The target is a DUF1617 domain-containing protein from Actinomycetes.

Target sequence: MRIMLANQYLQPVAELLTEMPLKASQSRARSKLLTLVTQALARFGEDEYELVAEYAARDDNGAPLLDSDGTFRLANPDQAAEFMTARTRLLESLAEVSGPTYDTHLTDLKTLLDSYDGELSGQTAEAYDVLYDAIEAASGKEHQ

Starting nanobody, numbered sequentially along the chain: EVQLVESGGGLVQAGGSLRLSCVASGIGADLRSAAWYRQPPGNERDWVATINFPRITYADSVKGRFTVSRDNAKNTLYLQMNSLEPEDTATYYCWDTKNDIWGQGTLVTVSS

This is the structural model for those sequences.
Amino acid sequence: MRIMLANQYLQPVAELLTEMPLKASQSRARSKLLTLVTQALARFGEDEYELVAEYAARDDNGAPLLDSDGTFRLANPDQAAEFMTARTRLLESLAEVSGPTYDTHLTDLKTLLDSYDGELSGQTAEAYDVLYDAIEAASGKEHQ
Amino acid sequence: EVQLVESGGGLVQAGGSLRLSCVASGIGADLRSAAWYRQPPGNERDWVATINFPRITYADSVKGRFTVSRDNAKNTLYLQMNSLEPEDTATYYCWDTKNDIWGQGTLVTVSS
């Protein structure tokens, strides 16, 4: 399995997958994809931490000063626009969601998404569309 | 080499509380990217919560009852479980998502 998702959708996709009430067979497909998304989210989290550490004010031990909610102060306030540009690029960058899986996994995921009738908000609705398109793109390549 | 050891499980009455710990050892074990899963008897592992520091996300079934926290100095991830119900009975696992390492699990039994 290999699908591509922008980093900004990894968390909303994980939330969408987690909240689906599913039959046992569909639940297996969802759970195995959620594992791969969670690993991609870990890699994005490392990249996000490294970006913050590059710009953040630091404590006496040289560690980035982060509040409990992850907010921070810039070491150099003149770099605010530079930081925002770099963060936007990171959020829009494609993450590879990949790993070993079973032969019908993509087909099962498409069936699961086609049958999903839960309520979706703006960000979650966009995550659904992005996931659906990513699965379709991966399915088309496998048939070629 | 990263190793994870969960602890703090046990028998508790419905409505009670437990705090689970996951202690990581080894180079690169910081638990900034980690998750809690649980396996009810006879079922597959279910997602409980994920931390991608500083973000923490919870399954709907545990929101408001369970809290993840992390002690960097002790290299320890916690799961505070409040308002426990019999449906929370499971073996609870810690997963280091960065290194793809699982602990051995700790059993939580919630009696009525």
């Amino acid at each position: 399995m290999r699908i591509m998702l922008a980093n900004q959708y990894l968390q909303p996709v994980a939330e969408l997958l987690t909240e689906m009430p599913l039959k046992a067979s569909q639940s297996r497909a969802r759970s195995k994809l959620l594992t791969l998304v969670t690993q991609a989210l870990a890699r994005f989290g490392e990249d996000e931490y490294e970006l913050v550490a590059e710009y953040a004010a630091r404590d006496d031990n040289g560690a980035p000063l982060l509040d409990s909610d992850g907010t921070f102060r810039l070491a150099n306030p003149d770099q605010a626009a530079e930081f925002m540009t770099a963060r936007t690029r990171l959020l829009e960058s494609l993450a590879e969601v990949s790993g070993p899986t079973y032969d019908t996994h993509l087909t099962d995921l498409k069936t699961l998404l086609d049958s999903y009738d839960g309520e979706l908000s703006g960000q979650t609705a966009e995550a659904y569309d992005v996931l659906y398109d990513a699965i379709e793109a991966a399915s088309g390549k496998e048939h070629q | 080499e990263v190793q994870l050891v969960e602890s703090g499980g046990g028998l508790v009455q419905a409505g009670g509380s437990l705090r689970l710990s996951c202690v990581a050892s080894g180079i690169g074990a910081d638990l900034r990217s980690a998750a809690w899963y649980r396996q009810p008897p006879g079922n597959e592992r279910d997602w409980v919560a994920t931390i991608n520091f500083p973000r923490i996300t919870y399954a709907d079934s545990v929101k408001g009852r369970f809290t993840v926290s992390r002690d960097n100095a002790k290299n320890t991830l916690y799961l505070q479980m409040n308002s426990l119900e019999p449906e929370d009975t499971a073996t609870y696992y810690c997963w280091d998502t960065k290194n793809d390492i699982w602990g051995q699990g700790t059993l939580v039994t919630v009696s009525s």

Every structure and every effect described here comes from computational prediction, not measurement.

## Round 1: p.Asp100Ser

For the p.Asp100Ser variant, altered in CDR3, we'd expect weaker binding than for the starting design. The mutation removes a negative charge, but neither version can be placed reliably on the target, so contacts cannot explain the result. The starting design remains the current lead.

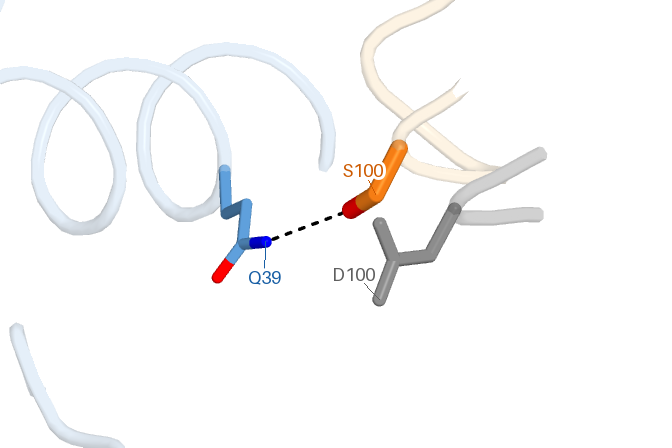
Close-up of p.Asp100Ser, with the old side chain in gray, the new one in orange and target Gln39 in blue. In every panel, a dashed line is a polar contact in that particular model; the text follows the consensus of the predictions, so the two can differ.

## Round 2: p.Phe53Asn

In the p.Phe53Asn variant, predicted recognition of the target is poorer than in the current lead. An aromatic ring in CDR2 gives way to a small polar amide. Again, neither model is certain enough to interpret, and Phe53 stays.

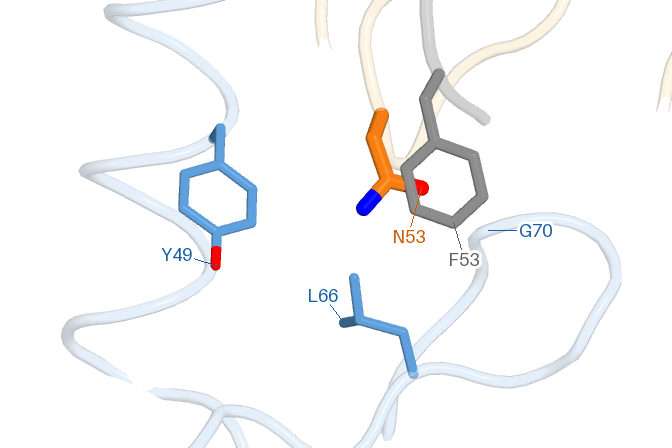
p.Phe53Asn beside target Tyr49, Leu66 and Gly70.

## Round 3: p.Pro54Leu

The computed effect of p.Pro54Leu on binding is favorable. The nanobody now adopts a well-defined position, with Leu54 in CDR2 resting against target Gly70. Leucine offers a longer hydrophobic side chain and lifts proline's backbone constraint, either of which might help. This variant becomes the current lead.

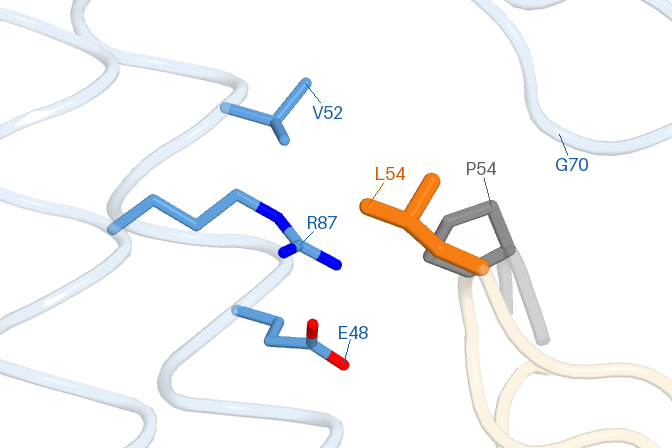
p.Pro54Leu near target Glu48, Val52, Gly70 and Arg87, with the old binder laid onto the new pose.

## Round 4: p.Arg32Lys

As modelled, p.Arg32Lys is a loss for binding. In the current lead, Arg32 of CDR1 forms a salt bridge with target Glu46 and lies against target Tyr49. Lysine keeps the charge, yet the nanobody's placement becomes uncertain, suggesting that arginine's broad, flat guanidinium group matters too. Arg32 is kept.

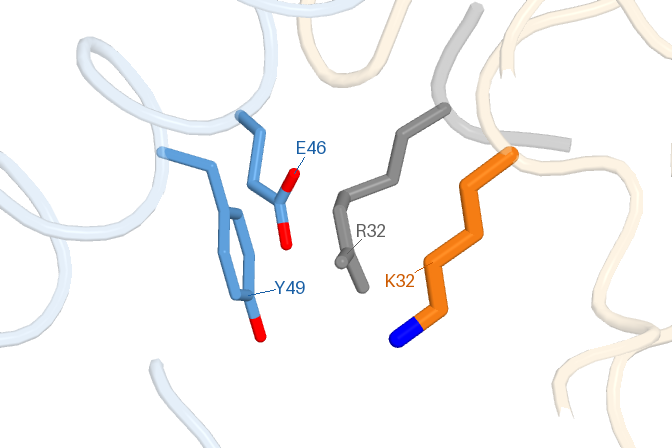
p.Arg32Lys with target Glu46 and Tyr49.

## Round 5: p.Ser33Phe

Binding under p.Ser33Phe is predicted to be severely impaired. Ser33 in CDR1 sits against target Ala42, whereas phenylalanine yields no dependable arrangement of the complex. There is probably too little room for a ring so close to the target helix, and serine stays.

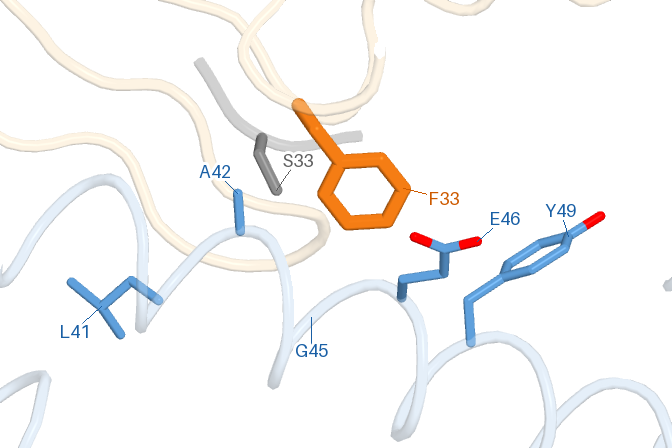
p.Ser33Phe facing target Leu41, Ala42, Gly45, Glu46 and Tyr49.

## Round 6: p.Arg55Tyr

The expected effect of p.Arg55Tyr is that binding gets weaker. Arg55 in CDR2 makes a salt bridge with target Glu48, which neutral tyrosine cannot reproduce. That may be why the variant has no settled position on the target. The current lead stands.

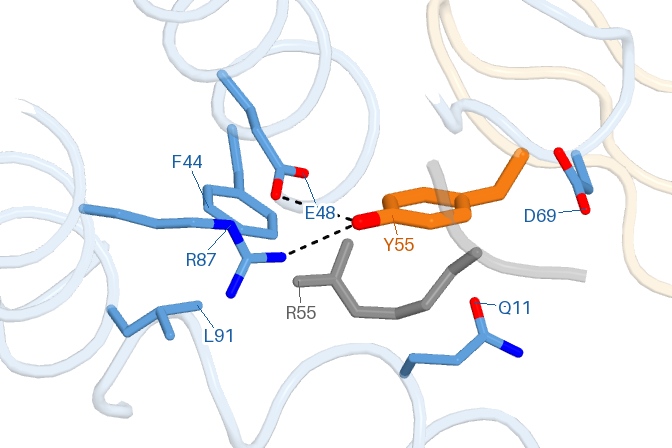
p.Arg55Tyr among target residues including Gln11, Phe44, Glu48 and Arg87.

## Round 7: p.Thr57Val

For p.Thr57Val, we'd expect binding to be weaker than the current lead's. Thr57 in CDR2 touches target Gln11. Valine has a similar shape but swaps the hydroxyl for a methyl group, and its model is too uncertain to show why it fares worse. The mutation is dropped.

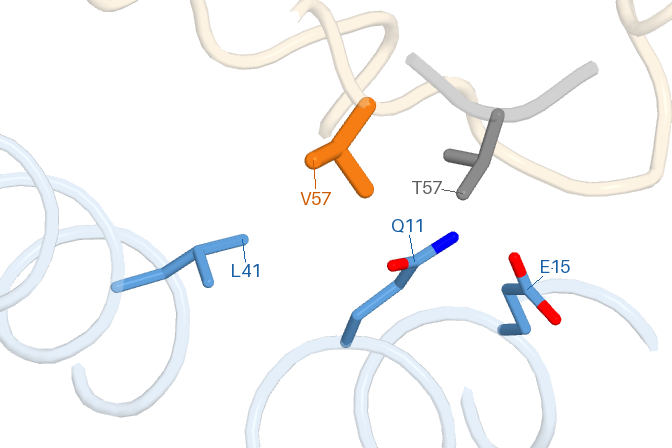
p.Thr57Val next to target Gln11, Glu15 and Leu41.

## Round 8: p.Thr97Ala

In the p.Thr97Ala variant, modelled recognition of the target is greatly improved over the current lead. Thr97 in CDR3 touches target Thr38; with alanine, the nanobody shifts and this position meets target Ala42 and Arg43.

Binder Ser33 gains hydrogen bonds to the side chain and backbone of target Glu46, while binder Asp30 no longer sits near that like charge. Binder Asn52 and Trp95 lose contact with target Leu41 and Thr38, respectively. The smaller side chain plausibly lets CDR1 seat better on the helix. Ala97 joins Leu54 in the current lead.

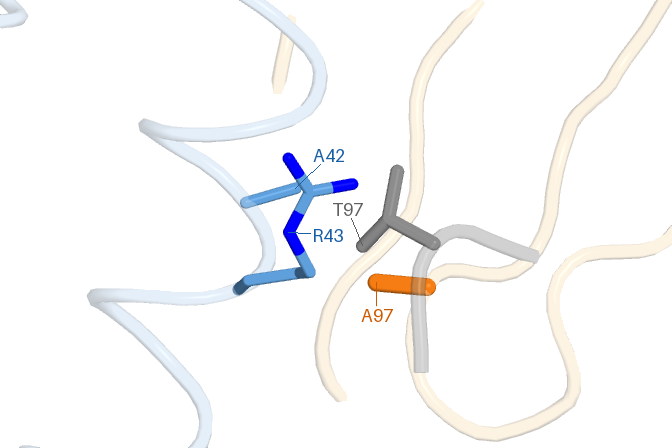
p.Thr97Ala with target Ala42 and Arg43, the old binder superimposed on the new pose.

## Round 9: p.Ser33Met/p.Ala59Leu

The predicted effect of p.Ser33Met/p.Ala59Leu on binding is strongly detrimental. In the current lead, Ser33 hydrogen-bonds to target Glu46, and Ala59 in CDR2 only grazes target Thr18. The variant cannot be positioned reliably. Losing the small hydroxyl side chain at 33 is a plausible cause, as in round 5, but Leu59 may contribute. Neither mutation is kept.

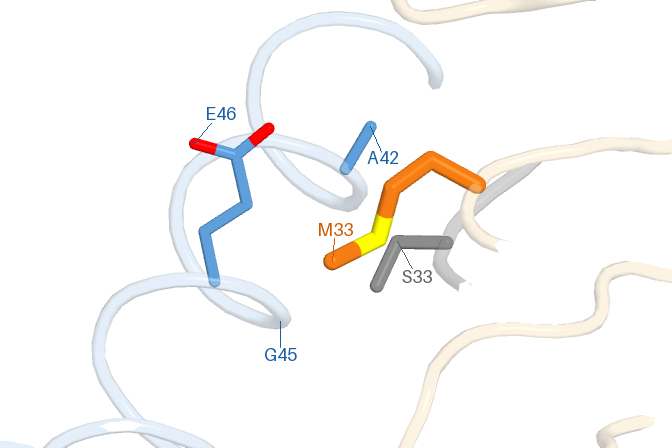
p.Ser33Met opposite target Ala42, Gly45 and Glu46.

## Round 10: p.Thr50Lys

By prediction, p.Thr50Lys is a large loss for binding. Thr50 in CDR2 nestles against target Leu41 and Ala42, whereas lysine merely brushes target Thr18. The nanobody moves, giving its Asn52 and Phe53 new contacts but breaking Arg32's salt bridge and some of Ser33's hydrogen bonding to target Glu46. A long, charged side chain seems ill suited to this nonpolar patch, and Thr50 stays.

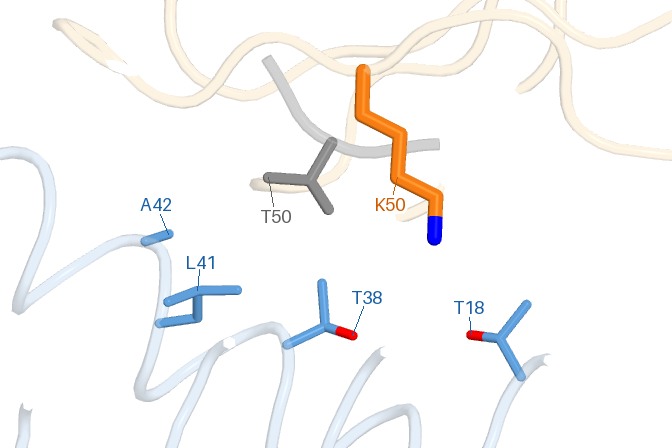
p.Thr50Lys with target Thr18, Thr38, Leu41 and Ala42.

## Round 11: p.Arg55Glu/p.Ala97Tyr

Under p.Arg55Glu/p.Ala97Tyr, computed binding is badly impaired. Glu55 gains a salt bridge to target Arg87 but puts a negative charge beside target Glu48, arginine's former partner. Tyr97 spreads over target Thr38, Leu41 and Ala42. In the shifted complex, binder Ser33 loses its hydrogen bonds to target Glu46, and binder Asp30 approaches that glutamate again. This resembles a reversal of round 8, though the mutations' effects cannot be separated. Both are dropped.

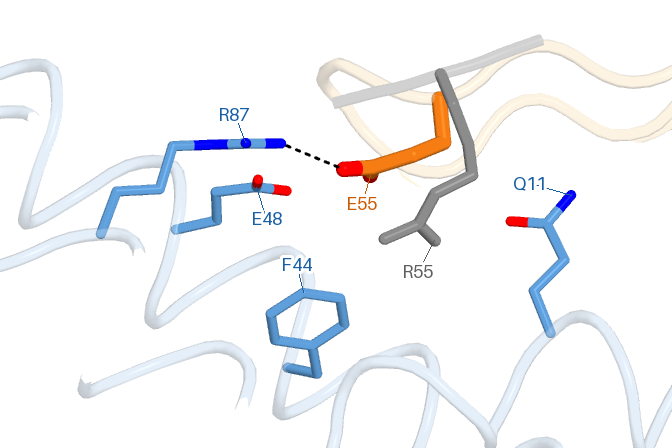
p.Arg55Glu near target Gln11, Phe44, Glu48 and Arg87, with the old binder overlaid on the new pose.

## Round 12: p.Phe53Tyr

The expected effect of p.Phe53Tyr is that binding gets much weaker. Binder Phe53 fits among target Glu48, Tyr49, Val52 and Leu66, and tyrosine retains only the Tyr49 contact. Framework residues Asp46 and Asp60 also lose hydrogen bonds to target Ser31 and Thr18, respectively. This largely hydrophobic site apparently accommodates an extra hydroxyl poorly, so Phe53 remains.

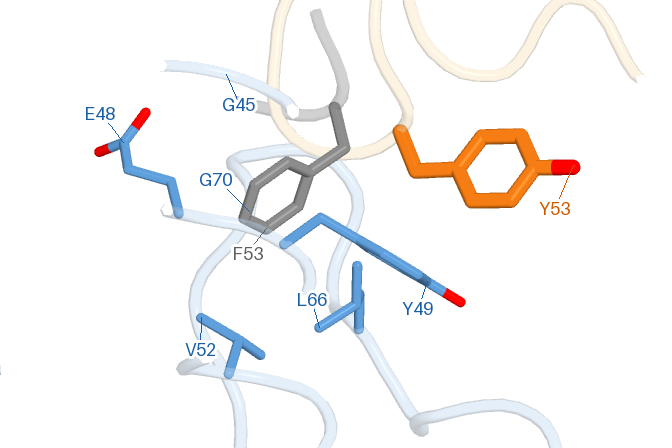
p.Phe53Tyr among target residues including Glu48, Tyr49, Val52 and Leu66.

## Round 13: p.Arg32Lys/p.Asn52Gln

For p.Arg32Lys/p.Asn52Gln, we'd expect far weaker binding than the current lead's. Before the change, Arg32 pairs with target Glu46, and Asn52 in CDR2 lies against target Gly45; afterward, no trustworthy placement emerges. Lys32 alone is unfavorable in round 4, and the longer glutamine might crowd the helix, but its share is unknown. Neither is carried forward.

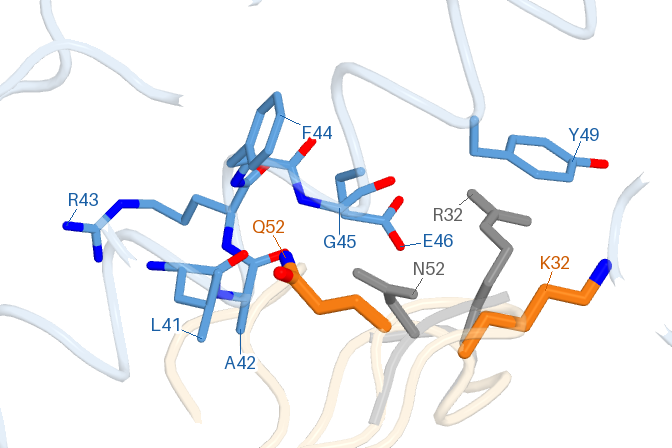
p.Arg32Lys/p.Asn52Gln along target Leu41 to Glu46 and Tyr49, with the variant laid onto the earlier design's pose.

## Round 14: p.Asn52Thr/p.Thr57Leu

In the p.Asn52Thr/p.Thr57Leu variant, predicted recognition is improved over the current lead. Thr52 preserves the contact with target Gly45, while Leu57 keeps target Gln11 and also reaches target Glu15 and Leu41. Given valine's result in round 7, reach may matter more here than hydrophobicity alone, although Thr52 could also account for the gain. Both enter the current lead.

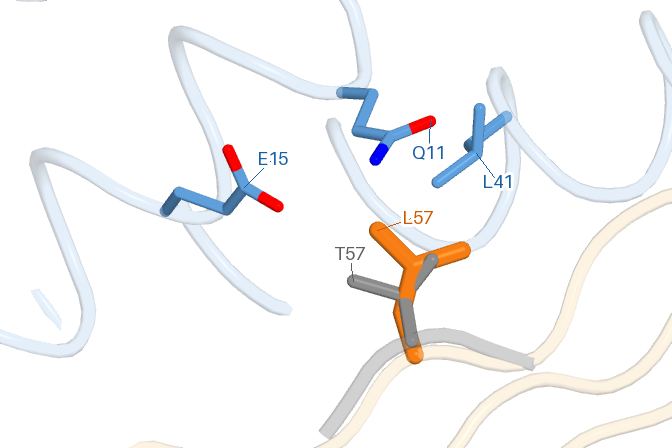
p.Thr57Leu beside target Gln11, Glu15 and Leu41.

## Round 15: p.Arg32Tyr/p.Arg55Tyr

The modelled effect of p.Arg32Tyr/p.Arg55Tyr on binding is highly detrimental. Tyr32 still touches target Tyr49, and Tyr55 rests on target Gln11 and Leu41, but the salt bridges to target Glu46 and Glu48 disappear, as does Arg55's hydrogen bond to target Gln11. Binder Ser33 also loses a hydrogen bond to target Glu46, which binder Asp30 now approaches. Aromatic packing seems a poor substitute for charge pairing here, and both arginines stay.

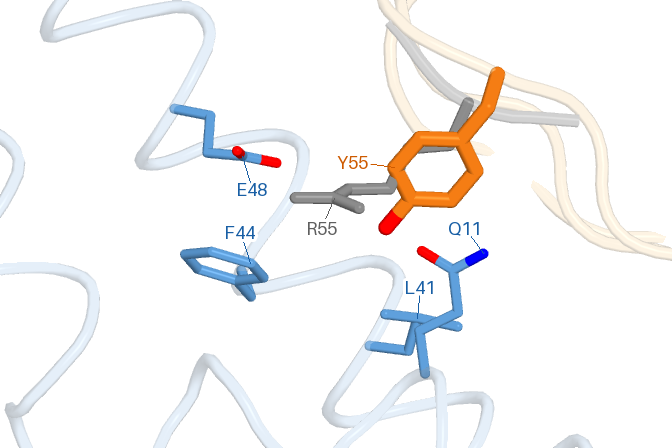
p.Arg55Tyr with target Gln11, Leu41, Phe44 and Glu48.

## What the predictions favor

The best design overall carries p.Asn52Thr/p.Pro54Leu/p.Thr57Leu/p.Thr97Ala. Its interface is modelled with confidence, and its predicted binding is far better than the starting design's.

Final sequence: EVQLVESGGGLVQAGGSLRLSCVASGIGADLRSAAWYRQPPGNERDWVATITFLRILYADSVKGRFTVSRDNAKNTLYLQMNSLEPEDTATYYCWDAKNDIWGQGTLVTVSS

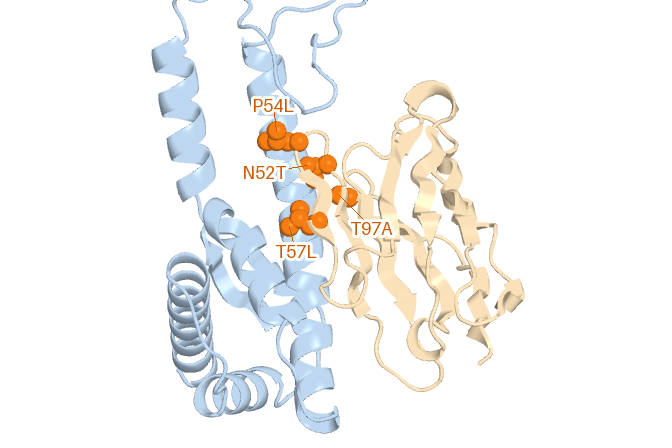
The final complex, with the target in pale blue, the binder in pale orange and side chains that differ from the start as orange spheres.

The predictions favor arginines at binder positions 32 and 55, paired with target Glu46 and Glu48, and phenylalanine at 53 against target Tyr49, Val52 and Leu66. Along the target helix from Leu41 to Glu46, they favor compact binder side chains: a hydrogen-bonding Ser33, Thr50, Ala97 and, tested only together with Leu57, Thr52. Leu57 extends the packing to target Leu41, while Leu54 is preferred to proline despite making no clear contact in the final model.

Untested binder positions complete the interface. Glu44 forms salt bridges with target Arg28 and Lys32; Tyr37, Asp46 and Asp60 supply hydrogen bonds; and Trp47 and Trp95 lie against the target's helices.

The predictions argue against bulk at binder positions 33 and 50, and probably 97, against polar groups at 53, and against replacing either arginine, even with lysine at 32. They also suggest avoiding acidic side chains near target Glu46 and Glu48.